# Designing a minibinder against glycine cleavage system H protein

Our target is the glycine cleavage system H protein, a small carrier that shuttles reaction intermediates between the enzymes that break down glycine.

Here is the target's sequence: MYPENFRYTKDHEWVKIEGDTASVGITDFAQSQLGDVVFVELPEIGEELKSHQTLGVVESVKAVSDIYSPISGEVTEVNEGLNDVPEILNQDPHSKGWIIKLKIKDKSELDELMSASEYEKYLEGLKDEE

And here is our starting design, a helical minibinder of 71 residues: SRRRERERRRAEKRNENLFNVMMRFLGQLEPEDREEVEEIMEDFDLNDAEDLLEIIEIILELLKEEERRRQ

Co-folded model of the target and the binder:
Amino acid sequence: MYPENFRYTKDHEWVKIEGDTASVGITDFAQSQLGDVVFVELPEIGEELKSHQTLGVVESVKAVSDIYSPISGEVTEVNEGLNDVPEILNQDPHSKGWIIKLKIKDKSELDELMSASEYEKYLEGLKDEE
Amino acid sequence: SRRRERERRRAEKRNENLFNVMMRFLGQLEPEDREEVEEIMEDFDLNDAEDLLEIIEIILELLKEEERRRQ
């Protein structure tokens, strides 16, 4: 299920807003498409990201995928636990599977992201294209 | 060059992480499956990321099979 308080991208990232800070991860759909995750490349704390800039990489046994930042901001935290237990992304992508936290630079960028219901509708459109 | 040094360091970290992930999954296997994988590993280069990924895939398939047998 896709939390209603999150925002979503067409590239299957989520963002959770808490004041001036955002948490970012990949969606349940993204992890299901990747398969068993075995490695995550994390950015450095202090890195400045722009909207749609690559923030990291997820590697599974069958695929490698870039992770894009949904919004502009400065990396304030990275989930170091993913270095040890990358399969958290498969097991709990919307909670324990957060990847970075950002200090938000431009809140107006949130208006370009999808709500949970819009994301679910977007996913249904992808199934029809299979 | 410093660019090649950064790329080398990044590749080493990826290999270290893959090796640690492999060892953790290996430890989750039932003893007979673990011994079989350890024998197979003798034919692999554990410093090579592609070999590590192949071993991890083998281990994950065995873990899924073990879970099905417990159902």

The site on the target is built around strand residues Val38, Phe39, Glu41, Val57, Glu59 and Ser60. Loops contribute Asp36, Val61 and Val85, and helices add Asp84, Pro86 and Glu87. So we have a surface that mixes hydrophobic side chains with acidic ones, and the binder meets it with its first and third helices.

Every structure and outcome here comes from a computer prediction, with nothing measured at the bench. We compare each variant with the running best, which to begin with is the starting design.

## 1. Leucine 60 to arginine

We begin on the binder's third helix, changing leucine 60 to arginine, and the variant is predicted to bind far worse. Leu60 rests against the target's Asp36, so a positive charge might seem a natural partner. Yet the variant has no reliable placement on the target. Perhaps this spot, close to the target's Val38 and Val61, needs a compact hydrophobic side chain.

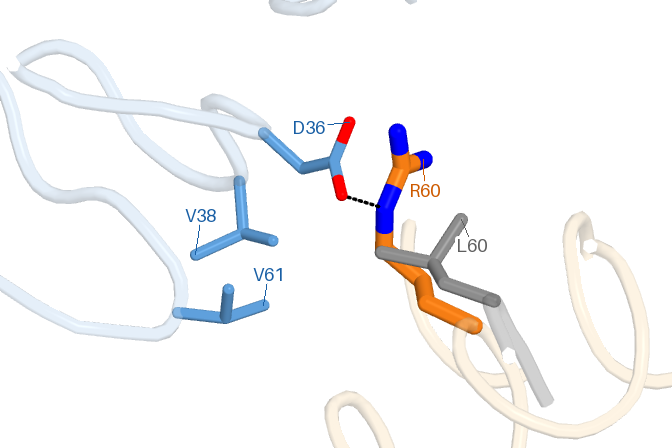
Leucine 60 to arginine beside the target's Asp36, Val38 and Val61, with the old side chain in gray, the new one in orange and target residues in blue. The close-ups each come from a single predicted structure, whose polar contacts are dashed; some don't hold up in repeat predictions, and the text doesn't count them.

## 2. Arginine 14 to phenylalanine

On the first helix, mutating arginine 14 to phenylalanine makes predicted affinity decrease sharply. Arg14 does two jobs: it lies against the target's Phe39 and forms a salt bridge with its Glu59. A phenyl ring could in principle do the first, but never the second. With the mutation, the binder's position becomes uncertain.

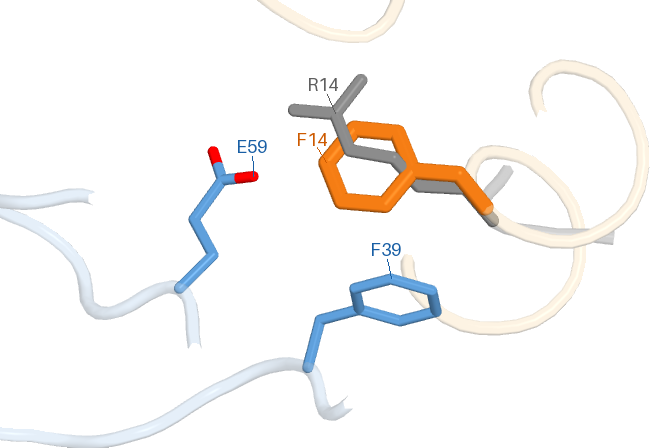
Arginine 14 to phenylalanine, with the target's Phe39 and Glu59.

## 3. Leucine 60 to asparagine

Now take leucine 60 to asparagine. Computed binding goes down a long way, and again no trustworthy arrangement replaces the one with leucine against the target's Asp36. Asparagine is close to leucine in size, so bulk alone is unlikely to explain both results here. What the two replacements share is polarity.

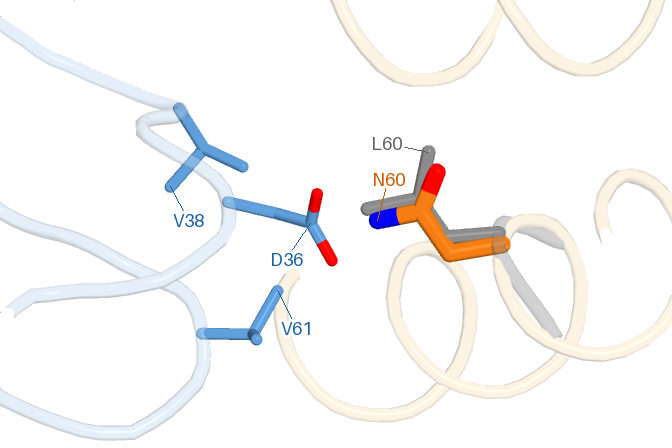
Leucine 60 to asparagine, with the variant laid onto the earlier design's pose near the target's Asp36, Val38 and Val61.

## 4. Phenylalanine 25 to tyrosine

Changing phenylalanine 25 to tyrosine, on the first helix, has a negative predicted effect. Phe25 leans on the target's Glu87. The tyrosine instead touches the target's Asp36 and hydrogen bonds to it, with the binder sitting in a different pose. That new bond apparently does not make up for leaving the original arrangement.

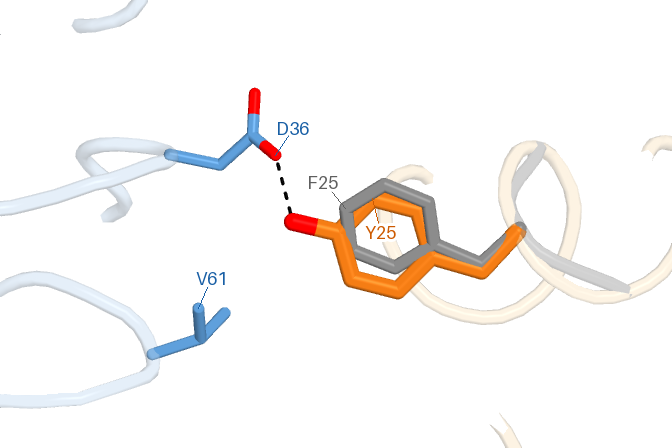
Phenylalanine 25 to tyrosine, with the old binder laid onto the new pose beside the target's Asp36 and Val61.

## 5. Isoleucine 56 to leucine

With isoleucine 56 to leucine, on the third helix, the modelled interaction gets stronger. Ile56 only grazes the target's Val38 and Val61, whereas leucine settles properly against Val38. The two are isomers, but leucine branches farther from the backbone, which probably gives it a better fit to that valine. This variant becomes the running best.

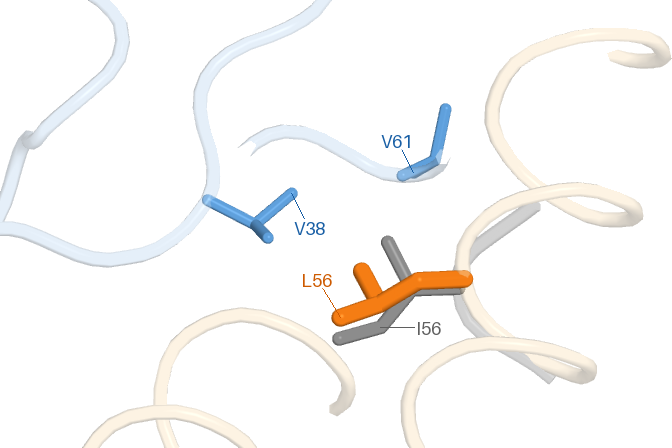
Isoleucine 56 to leucine, with the target's Val38 and Val61.

## 6. Asparagine 17 to glycine

Next comes asparagine 17 to glycine, on the first helix, and predicted affinity increases. Asn17 sits against the target's Phe39, while glycine hardly reaches it. The contacts don't explain the gain, and glycine usually destabilizes a helix. One possibility is that removing a polar side chain gives the aromatic ring more room. The running best now carries both Leu56 and Gly17.

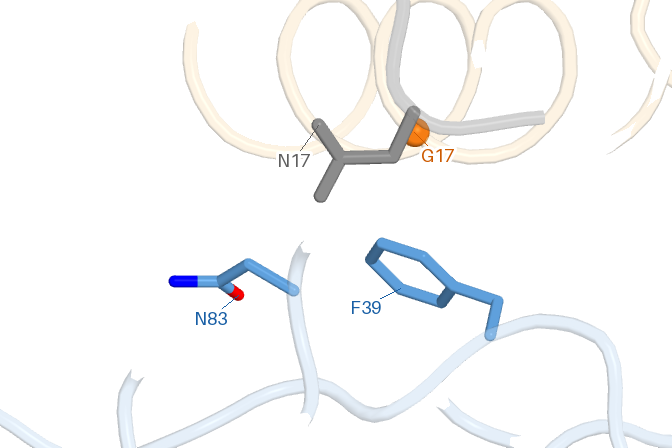
Asparagine 17 to glycine, with the target's Phe39 and Asn83.

## 7. Phenylalanine 25 to asparagine

When we change phenylalanine 25 to asparagine, the design is predicted to bind worse. The ring's contact with the target's Glu87 disappears, and the shorter, polar asparagine finds no lasting partner. Tyrosine gives up that same contact, which suggests it is worth having.

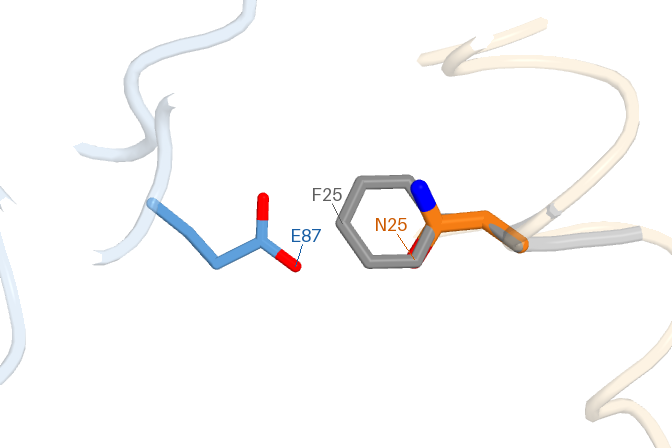
Phenylalanine 25 to asparagine, with the target's Glu87.

## 8. Arginine 24 to alanine

One residue earlier, arginine 24 to alanine sends computed binding steeply down. Arg24 donates a hydrogen bond to the backbone of the target's Asp84 and forms a salt bridge with its Glu87. A methyl group can do neither, and the binder no longer has a well-defined position. This arginine looks like an anchor.

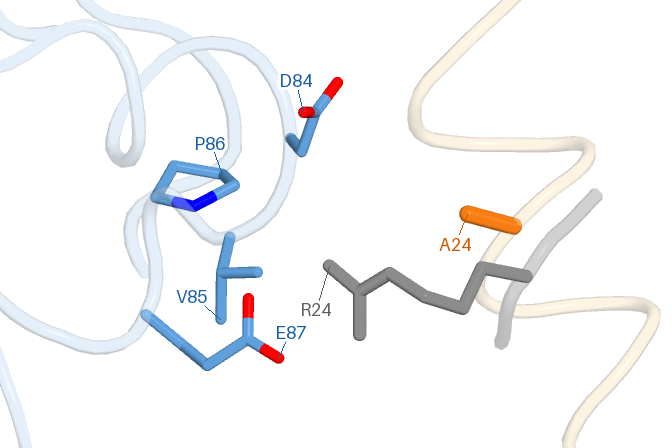
Arginine 24 to alanine, with the target's Asp84, Val85, Pro86 and Glu87.

## 9. Glutamate 57 to tyrosine

Back on the third helix, glutamate 57 to tyrosine leaves predicted affinity about the same. Both side chains lie against the target's Val61, so that contact seems not to depend on charge. The variant also brings the binder's Glu61 near the target's Asp36, a like-charge pairing that might offset any benefit from the ring. We keep Glu57.

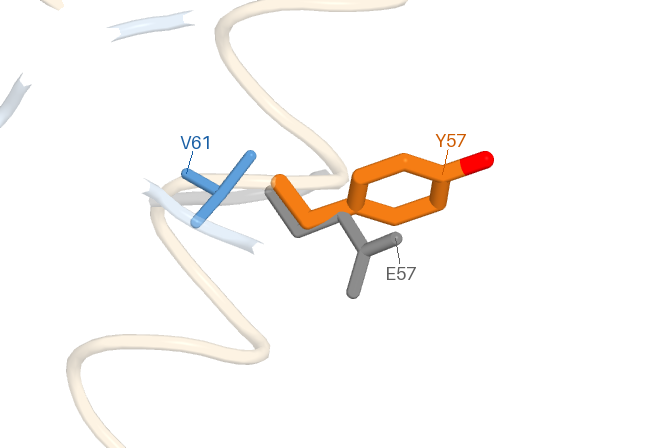
Glutamate 57 to tyrosine, with the target's Val61.

## 10. Phenylalanine 25 to tyrosine

We return to phenylalanine 25 to tyrosine, now alongside Leu56 and Gly17, and the predicted effect is strongly negative. Once more the ring leaves the target's Glu87 to touch and hydrogen bond with Asp36, and the binder shifts.

The binder's Val21 moves from the target's Pro86 to Asp36. Its Arg24 gains a salt bridge with Asp36 but loses the bond to the target's Asp84 backbone. Its Lys13 picks up the target's Phe39, while its Leu53 loses a contact that the running best makes with the target's Glu59. A single hydroxyl seems to draw the interface into a less favorable arrangement.

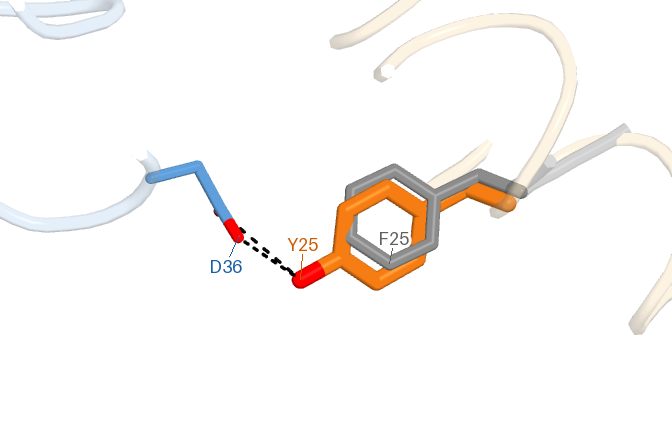
Phenylalanine 25 to tyrosine, with the old binder laid onto the new pose beside the target's Asp36.

## 11. Arginine 10 to aspartate

For arginine 10 to aspartate, on the first helix, the modelled interaction gets much weaker. Arg10 lies along the target's Glu41 and pairs with its charge. Aspartate holds no consistent contact with the target, as we might expect of a short acidic side chain facing another acid.

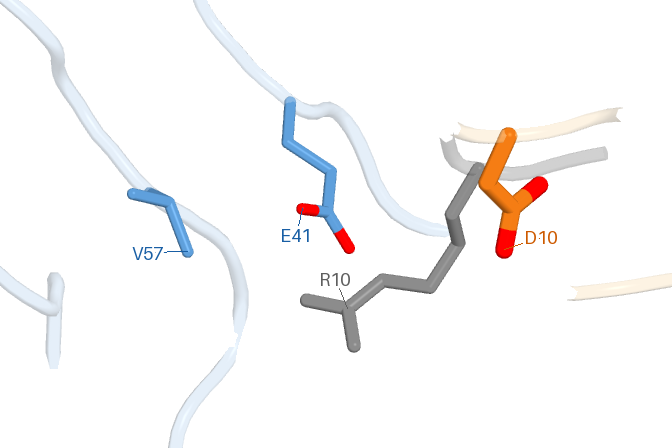
Arginine 10 to aspartate, with the target's Glu41 and Val57.

## 12. Valine 21 to arginine

Mutate valine 21 to arginine, also on the first helix, and predicted affinity decreases greatly. Val21 nestles against the target's Pro86. Arginine keeps that contact and adds hydrogen bonds to the backbone of the target's Val38 and Asn83, so the contacts alone don't account for the loss. The cost may lie in burying a large, charged group where a small hydrophobic one fits.

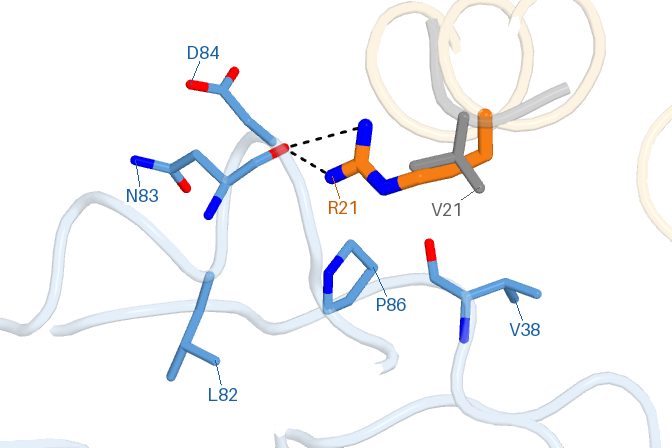
Valine 21 to arginine, with the target's Val38, Leu82, Asn83, Asp84 and Pro86.

## 13. Leucine 56 to proline

The variant with leucine 56 to proline is predicted to bind much worse. Leucine's firm contact with the target's Val38 dwindles to a light touch, and the binder's Leu53 comes away from the target's Glu59. Like isoleucine, proline makes little contact with that valine. It also lacks the backbone hydrogen a helix needs, so it may well distort the third helix.

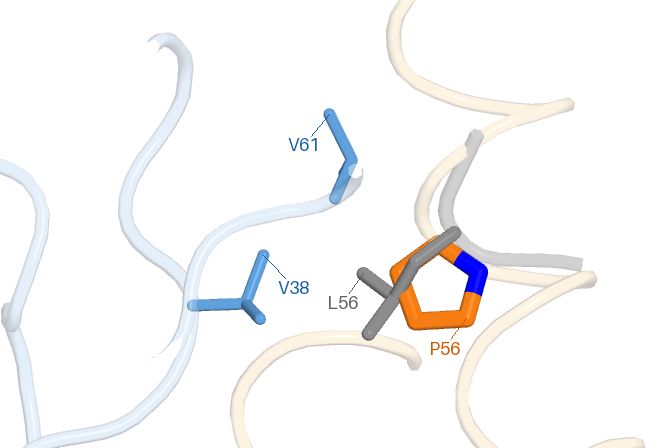
Leucine 56 to proline, with the target's Val38 and Val61.

## 14. Arginine 14 to tyrosine

With arginine 14 to tyrosine, computed binding goes down heavily. In place of arginine's contacts with the target's Phe39 and Glu59, we get no dependable pose. Tyrosine offers a ring and a hydrogen bond donor, but like phenylalanine it has no positive charge, and that is plausibly what Glu59 calls for.

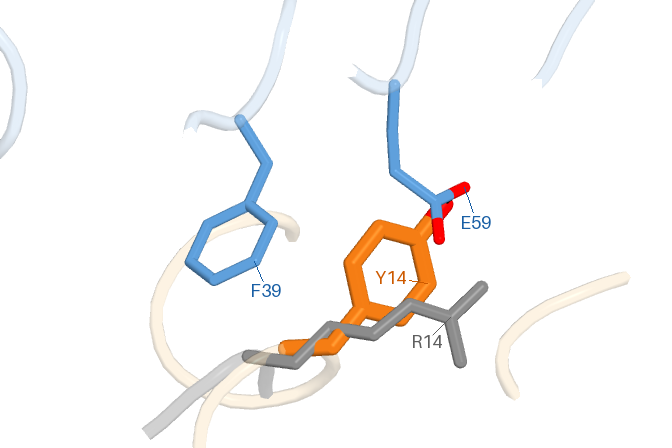
Arginine 14 to tyrosine, with the target's Phe39 and Glu59.

## 15. Arginine 10 to tyrosine

The predicted effect of arginine 10 to tyrosine is negative. The ring lies against the target's Glu41 and also reaches its Phe39, but the salt bridge is gone, and the binder's Glu57 loses touch with the target's Val61. The penalty is milder than with aspartate, suggesting that packing recovers part of what arginine provides.

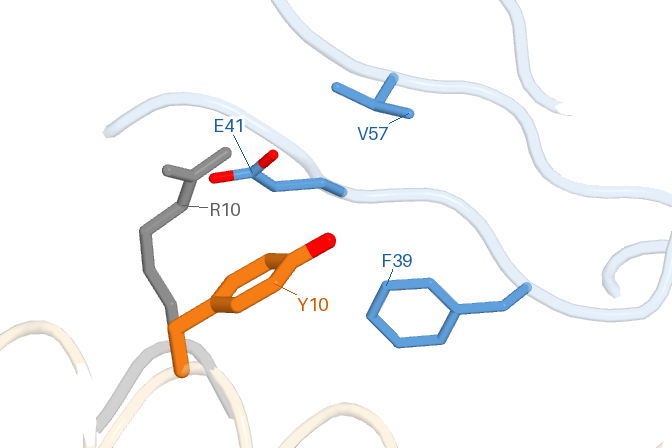
Arginine 10 to tyrosine, with the target's Phe39, Glu41 and Val57.

## 16. Arginine 24 to leucine

Changing arginine 24 to leucine makes the modelled interaction far weaker. Leucine has more bulk than alanine, but it too can neither bond to the target's Asp84 backbone nor pair with Glu87. The binder's placement is again uncertain. Taken together, the two variants point to arginine's charged tip as the important part.

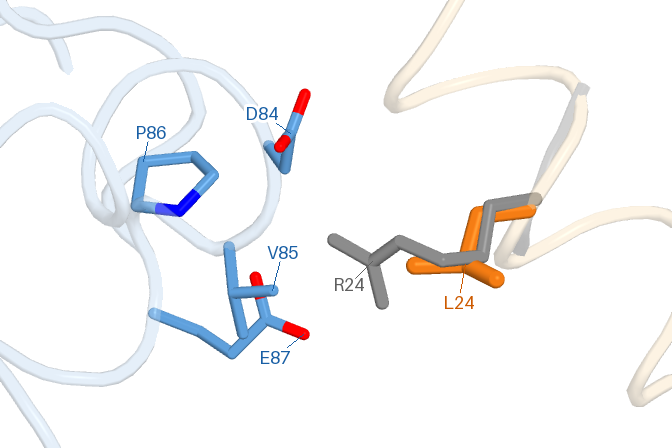
Arginine 24 to leucine, with the variant laid onto the earlier design's pose near the target's Asp84, Val85, Pro86 and Glu87.

## 17. Leucine 53 to isoleucine

On the third helix, leucine 53 to isoleucine leaves computed binding essentially level. Isoleucine keeps the contact with the target's Glu59 and adds its Val61, while the binder's Leu18 gains the target's Phe39. However, the binder's Glu50 also comes close to the target's Glu59, and that repulsion may cancel the extra packing. Leu53 stays.

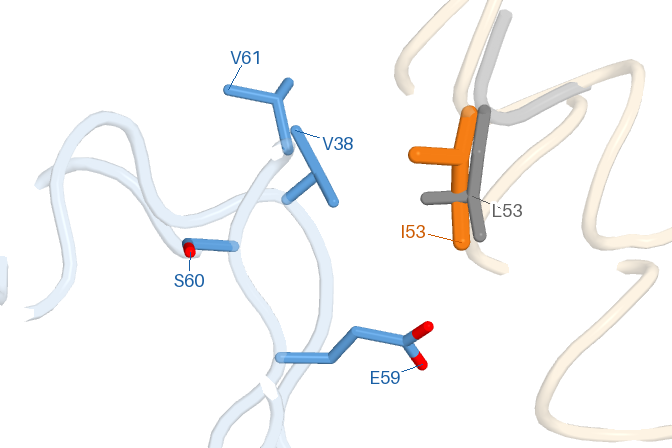
Leucine 53 to isoleucine, with the target's Val38, Glu59, Ser60 and Val61.

## 18. Lysine 64 to histidine

Farther along that helix, lysine 64 to histidine has a roughly neutral predicted effect. Lys64 forms a salt bridge with the target's Asp36, while histidine rests against the same residue and hydrogen bonds to it. These appear to be comparable ways of satisfying the aspartate, and the running best keeps its lysine.

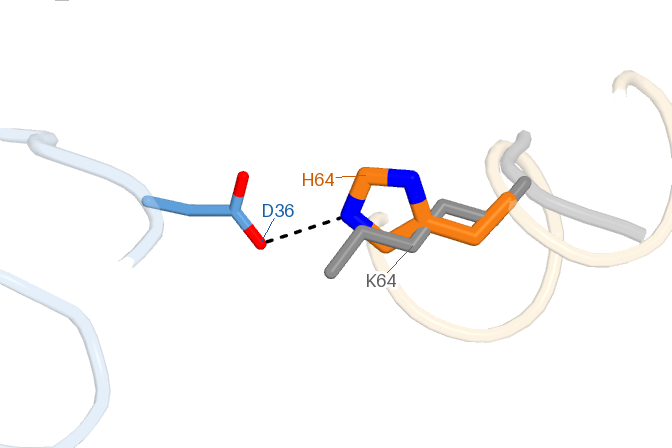
Lysine 64 to histidine, with the target's Asp36.

## 19. Arginine 14 to phenylalanine

We revisit arginine 14 to phenylalanine, this time with Leu56 and Gly17 present, and it is predicted to bind far worse. Here we can see where the ring goes: against the target's Phe39 and Glu59, the same residues arginine contacts. What is missing is the salt bridge, which strengthens the case that charge matters at this position.

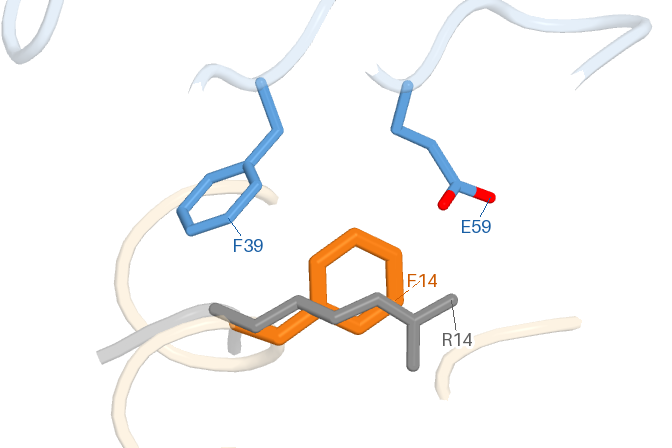
Arginine 14 to phenylalanine, with the target's Phe39 and Glu59.

## What this target wants from a binder

The best design overall carries two mutations, isoleucine 56 to leucine and asparagine 17 to glycine. It is predicted to bind far better than the starting design, and its modelled interface is a confident one.

Here is its sequence: SRRRERERRRAEKRNEGLFNVMMRFLGQLEPEDREEVEEIMEDFDLNDAEDLLEILEIILELLKEEERRRQ

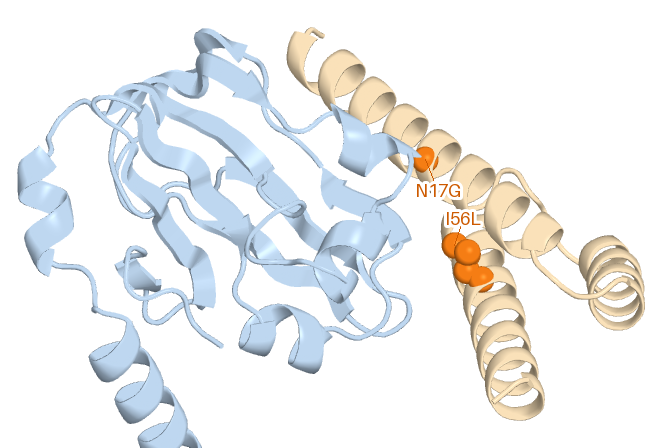
The whole final complex, with the target in pale blue, the binder in pale orange and the side chains that differ from the start as orange spheres.

So what do the predictions favor? First, they favor three arginines along the binder's first helix: Arg10 for the target's Glu41, Arg14 for its Glu59 and Phe39, and Arg24 for its Glu87 and Asp84 backbone. Every replacement tried at these positions lowers predicted affinity.

Second, they favor hydrophobic side chains of the right shape: Val21 on the target's Pro86, Phe25 on its Glu87, Leu56 on its Val38 and Leu60 by its Asp36. The binder's Leu18 also meets the target's Val38, though it is never varied. At binder position 17, glycine is preferred to asparagine, for reasons that remain unclear.

There is some freedom on the third helix, where position 53 accepts leucine or isoleucine, position 57 glutamate or tyrosine, and position 64 lysine or histidine.

Finally, the predictions argue against an acid at binder position 10, arginine at 21, tyrosine or asparagine at 25, proline at 56 and polar side chains at 60. Even on this acidic surface, an extra positive charge or hydrogen bond can lower computed binding when it replaces a well-fitted hydrophobic side chain.